Substitutions in a minibinder against a DUF7878 protein

The target is a DUF7878 domain-containing protein from Exiguobacterium.

Target sequence: MSSQITCTYDFLNSPHAISNSSAKDIPTILSIEATFKIMIDHALYLETSLSIFEFYKSLYRWKRQVTSTFTPAFYYFSVEFDHDDEGAIVSMVPHAKQGNIQSIWGDERVNTLFPLDILVTCLFDLERQLRFDLEAYFDIQLDAFIRHIPYTLAKF

Starting binder sequence: MSEKEFKERLAYFFAKRLKETFPEKWEEAKRELGGEKAERIVEKIGRKFALDLIDEYPDLLERYKGSSPEEIVEAYFREALG

Folding the sequences together gives this model.
């Protein structure tokens, strides 16, 4: 079982690529990208570019569904990819007191099994940090954007 | 109408209305990606918005209870995006 996981990101667009006036501009929102990395016990498990608002919305919606007695699976699918049958770009699937964090593009040699509370803490921290960084980097109020970012928790 | 059929019709009309609402971005997407891929992307966006509308806009759905999916999508663009 793996013991350490770190998620990092770097925004790829100018801080001026989006503003509060774009809060309802769905195509512009979806065009904003970041490099996203998952490191597991110092091994690079995943490095990809993704639509960062879309990814954030998936975290936001998942976090709202977590309770003290229930952790749903997390899934991030993208509108740009037709690989939904093959799996999510990022997923976290609970199994009792453990969970697997996985990607269809992840390094298959890396062990992705963790205690569930470590994965939940990681994803909660990621949502919080990403919200703060999106607002700081782009100088926006993310609450105005949330309802205009497309999202699906489950297959359509 | 079944719940599945309702969602599929919402998704269809969302995709249609997105292309109409953002015509310059739509033409740009077709130029950059090709028409077939651009259509698949907007259809997928439409599906995501259909689910979001059901989950995020319950007051709009209640106000338009009994309306067609097309009317509900038009109300979304008028009231939520306008």
């Amino acid at each position: 079982m793996s013991s350490q996981i770190t998620c990092t990101y770097d925004f790829l667009n100018s801080p001026h690529a989006i503003s509060n006036s774009s809060a309802k501009d769905i195509p512009t929102i979806l065009s904003i990208e970041a490099t996203f990395k998952i490191m597991i016990d110092h091994a690079l498990y995943l490095e990809t570019s993704l639509s960062i608002f879309e990814f954030y919305k998936s975290l936001y919606r998942w976090k709202r569904q977590v309770t003290s007695t229930f952790t749903p699976a997390f899934y991030y699918f993208s509108v740009e990819f037709d690989h939904d049958d093959e799996g999510a770009i990022v997923s976290m699937v609970p199994h009792a007191k453990q969970g697997n964090i996985q990607s269809i593009w992840g390094d298959e040699r890396v062990n992705t099994l963790f205690p569930l509370d470590i994965l939940v803490t990681c994803l909660f921290d990621l949502e919080r940090q990403l919200r703060f960084d999106l607002e700081a980097y782009f100088d926006i109020q993310l609450d105005a954007f949330i309802r205009h970012i497309p999202y699906t928790l489950a297959k359509f | 109408m079944s719940e599945k059929e309702f969602k599929e019709r919402l998704a269809y009309f969302f995709a249609k209305r997105l292309k109409e609402t953002f015509p310059e971005k739509w033409e740009e997407a077709k130029r950059e990606l090709g028409g077939e891929k651009a259509e698949r992307i907007v259809e997928k966006i439409g599906r995501k918005f259909a689910l979001d509308l059901i989950d995020e806009y319950p007051d709009l759905l209640e106000r338009y209870k009994g309306s067609s999916p097309e009317e509900i999508v038009e109300a979304y663009f008028r009231e939520a995006l306008g």

All structures and binding outcomes here are computed predictions, not measurements.

The first step makes K44->R/K48->R in the binder, and modelling places the pair above the starting design. Position 44 trades a salt bridge with target D84 for packing against D82, and hydrogen-bonds to the backbone of target V79 instead of S78 and F81. Position 48 keeps its salt bridge with target E54 and adds contact with S78. Either substitution could be responsible, and both enter the template, the best design so far, on which each step builds.

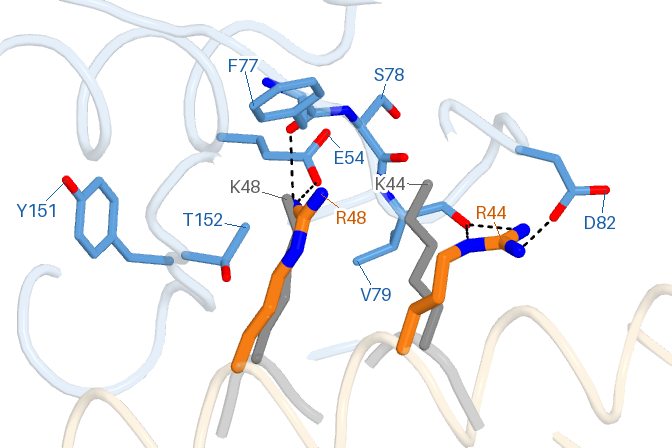
K44->R/K48->R near target E54, V79 and D82, with old side chains gray, new ones orange and target residues blue. These views use one predicted model apiece and draw its polar contacts as dashes; only those that persist from model to model count as bonds in the text.

If the binder acquires R44->M/L51->V, the complex is predicted to be less stable. Methionine still lies against target V79 but cannot donate arginine's hydrogen bond, while the shorter valine retains target F156 and loses T152 and L153. Both losses may contribute, and the template stands.

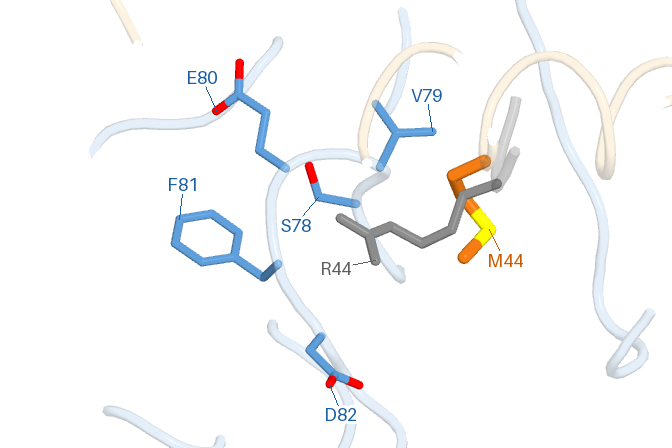
R44->M beside the target loop from S78 to D82.

R47->V is probably a neutral change for predicted binding and is not adopted. Both side chains rest against target F156, which suggests that this contact needs nonpolar surface more than positive charge.

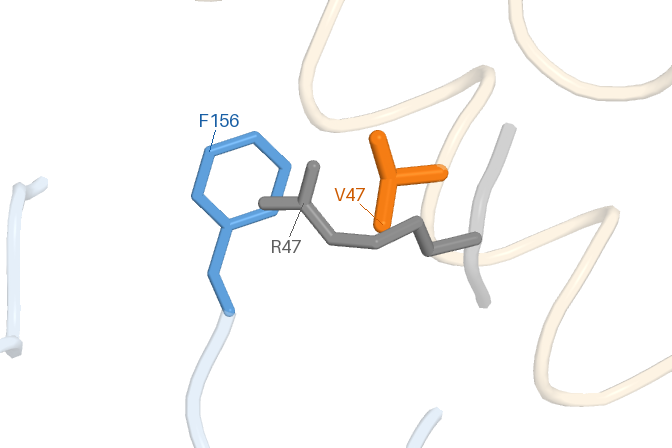
R47->V beside target F156.

The K25->Q/Y76->E variant is dropped, as it is expected to bind less well. Glutamine preserves the contact with target P27, and glutamate forms a salt bridge with target R147, which tyrosine only grazes. Binder R48 loses touch with target P150, but the contacts do not clearly explain the decline.

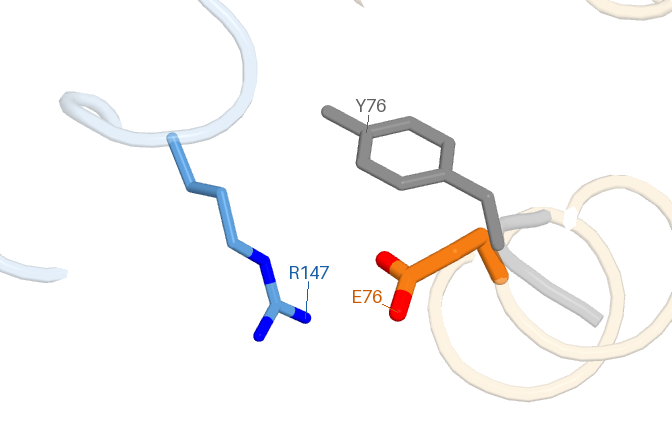
Y76->E beside target R147.

Modelling puts E56->Y below the template. Glutamate pairs with R61 and R64 on a target helix, whereas tyrosine spreads over target K57, Y60, R61, I146 and R147. On such a positively charged patch, broader packing apparently does not repay the lost salt bridges.

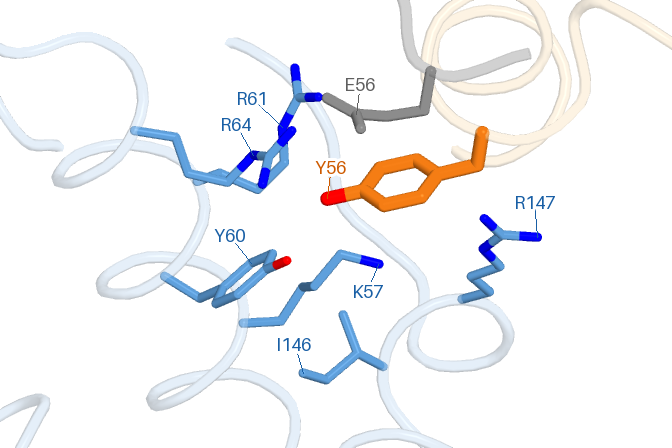
E56->Y among target K57, Y60, R61, R64, I146 and R147.

With R48->A, the computed complex becomes far more stable. Arginine forms a salt bridge with target E54, hydrogen-bonds to the backbone of F77 and touches both the V79 and P150 loops; alanine meets only target P150 and Y151. Lost contacts alone cannot explain the gain. One inference is that a long, charged side chain costs more here, in crowding and in shedding water, than its interactions return. A48 joins the template.

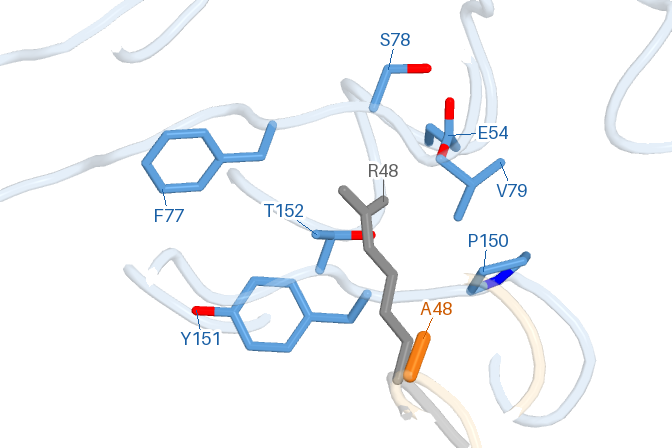
R48->A among target E54, F77, V79, P150 and Y151.

F49->M/A80->V probably makes a worse binder, according to the prediction, and is set aside. The phenylalanine ring lies against target I26, H148, I149 and P150, of which methionine retains only I26. Position 80 keeps its backbone hydrogen bond to target K24. The missing ring is the likelier cause, though this step does not separate the substitutions.

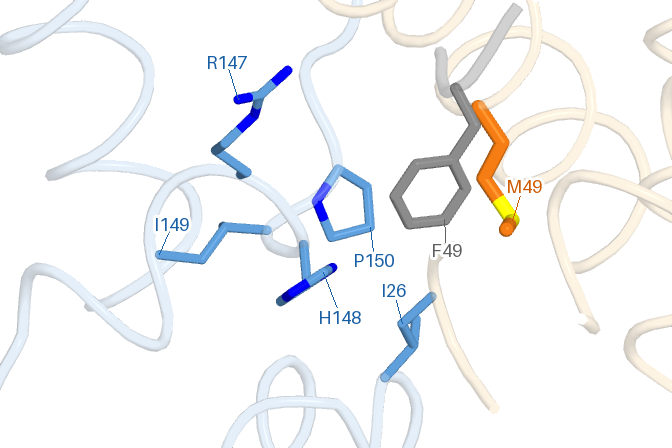
F49->M near target I26, H148, I149 and P150.

The K7->N/R44->Y variant is rejected, with far weaker predicted binding. In the template, K7 rests on target F156 and R44 hydrogen-bonds to the backbone of target V79 and F81. The variant cannot be placed reliably on the target, so its contacts are unknown. Tyrosine may be a poor replacement for arginine's flexible reach and multiple donors.

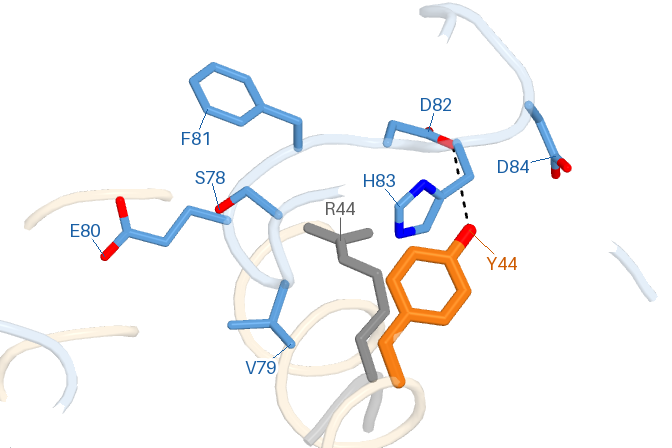
R44->Y with the target segment from S78 to D84.

The prediction for F77->W places it above the template. Phenylalanine has no consistent target contact, and the larger tryptophan only brushes target I26. Nearby, the backbones of binder A80 and L81 gain hydrogen bonds to target R147 and H148, respectively, although other contacts lapse, including the salt bridge from binder D52 to target K57. The benefit may be indirect, through the seating of the binder's last helix. W77 is carried forward.

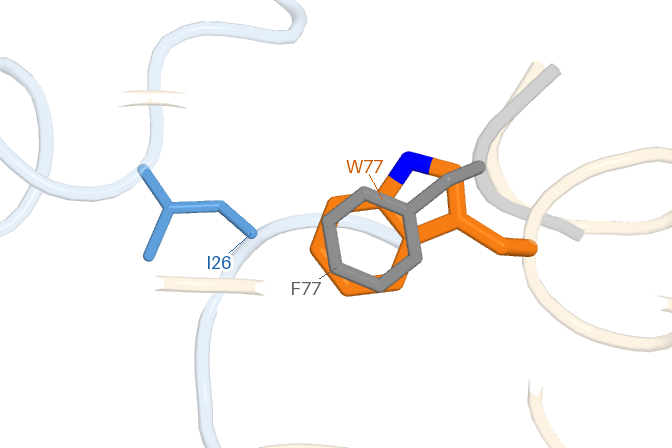
F77->W near target I26.

When the binder takes F49->M alone, the modelled complex is far less stable. Methionine again holds target I26 but loses H148 and P150, and binder A80 and L81 lose their contacts with target R147. This step isolates position 49, where a broad, rigid ring seems needed to span two separate stretches of the target. F49 stays.

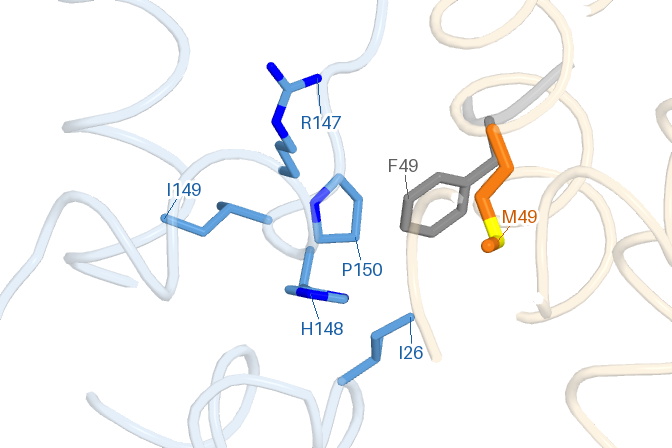
F49->M near target I26, R147, H148 and P150.

R40->E/E56->D probably leaves computed binding about the same, and the template is unchanged. Reversing the charge at position 40 removes a salt bridge with target D82. The shorter aspartate at 56 still pairs with target R61 but no longer with R64. Unless the substitutions offset each other, both lost bridges appear dispensable.

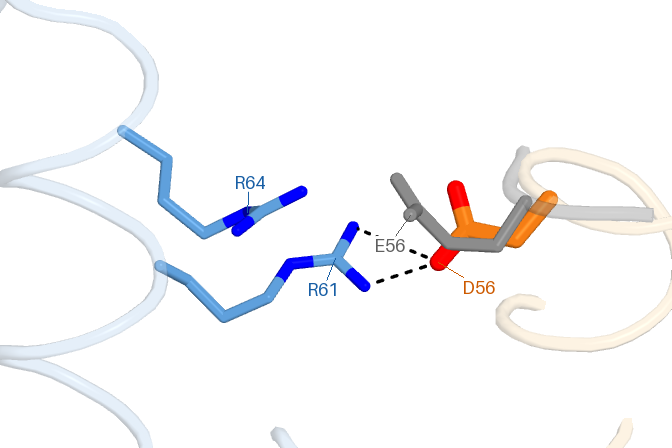
E56->D beside target R61 and R64.

The L81->V variant is discarded, being predicted to bind more weakly. Leucine sits against target R147 and H148, and its backbone hydrogen-bonds to H148; valine merely skims target K24 and H148. Binder A80 and G82 also lose backbone hydrogen bonds, suggesting that leucine's reach helps anchor the whole end of the chain.

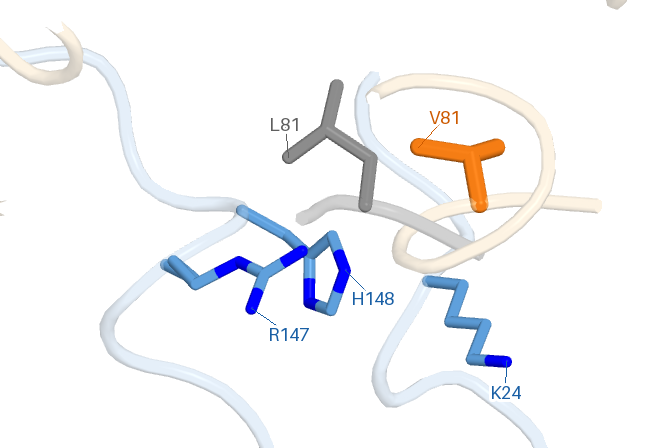
L81->V near target K24, R147 and H148.

Modelling ranks F22->L/A48->L far below the template. Beforehand, F22 covers target D25, I26 and P27, and A48 meets target P150; afterwards, no dependable arrangement of the complex emerges. Crowding by leucine at 48 would fit alanine's advantage over arginine, but the loss of the ring at 22 may also matter.

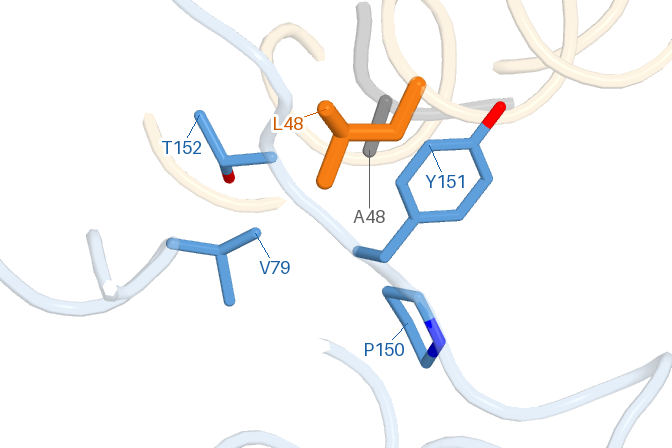
A48->L with target V79, P150, Y151 and T152.

Given L51->W/E56->W, the complex is expected to be less stable, so neither is kept. W51 retains target L153 but loses F156. W56 lies along target R61, R64 and Q65 without glutamate's salt bridges. This echoes the tyrosine result at 56, although position 51 may share the blame.

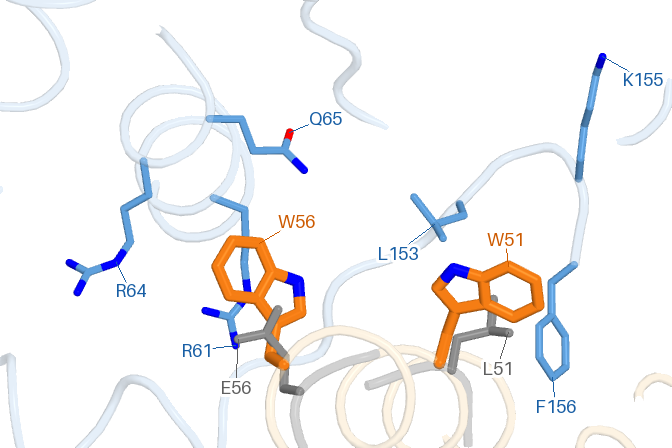
L51->W/E56->W near target R61, R64, Q65, L153 and F156.

K7->L/E79->D is predicted to make a far worse binder and is left out. Leucine does not sustain lysine's contact with target F156, and binder A11 and R47 lose that ring too. Position 79 remains marginal, grazing target R147 before and both K24 and R147 after. Disrupted packing around target F156 is a plausible cause, but aspartate's poorer helix propensity could contribute.

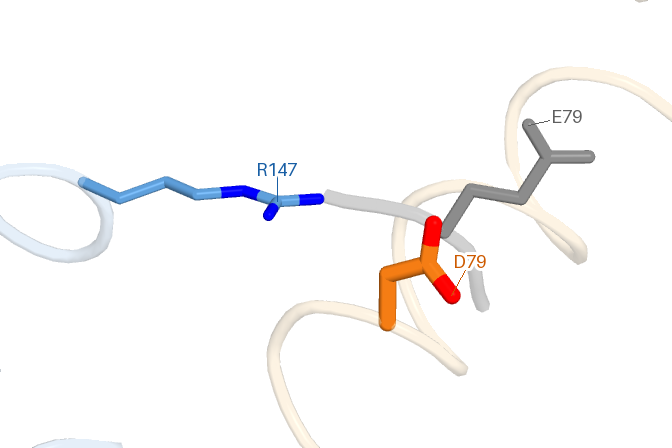
E79->D beside target R147.

The F22->M variant is dropped for weaker modelled binding. Of target D25, I26 and P27, methionine contacts only P27, and binder L18 also loses target I26. A new salt bridge from binder K25 to target D25 apparently cannot replace the ring's coverage.

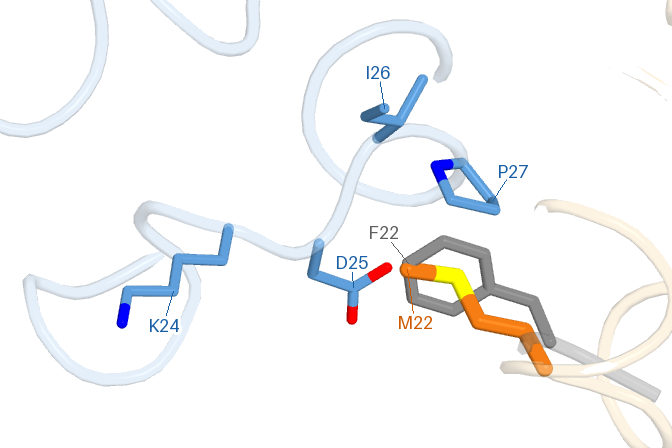
F22->M beside target K24, D25, I26 and P27.

The best design overall carries K44->R/K48->A/F77->W relative to the start. It is predicted to bind far better than the starting design, and its interface is modelled with confidence.

Final binder sequence: MSEKEFKERLAYFFAKRLKETFPEKWEEAKRELGGEKAERIVERIGRAFALDLIDEYPDLLERYKGSSPEEIVEAYWREALG

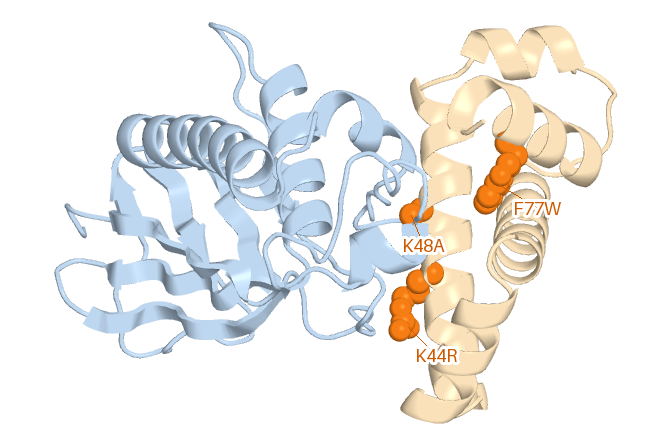
The final complex, with the target pale blue, the binder pale orange and the side chains from K44->R/K48->A/F77->W as orange spheres.

The predictions favor a binder with a small residue beside an aromatic one at the heart of its third helix: alanine at 48 against target P150, and phenylalanine at 49 spanning target I26, H148 and P150. Around these, they prefer phenylalanine at 22 over target D25 to P27, leucine at 81 against target R147 and H148, and tryptophan at 77, perhaps as indirect support. Binder position 56 suits an acidic side chain facing target R61. Evidence from paired substitutions, which is less certain, supports arginine at 44 along the backbone of the target's V79 loop, and lysine at 7 and leucine at 51 around target F156. Binder positions 40 and 47 appear more tolerant.

The predictions argue against long side chains at 48, methionine in place of the rings at 22 and 49, aromatics at 56, and shortening 81 to valine. On this target, side chains that fit their sites appear to matter more than added contacts or salt bridges.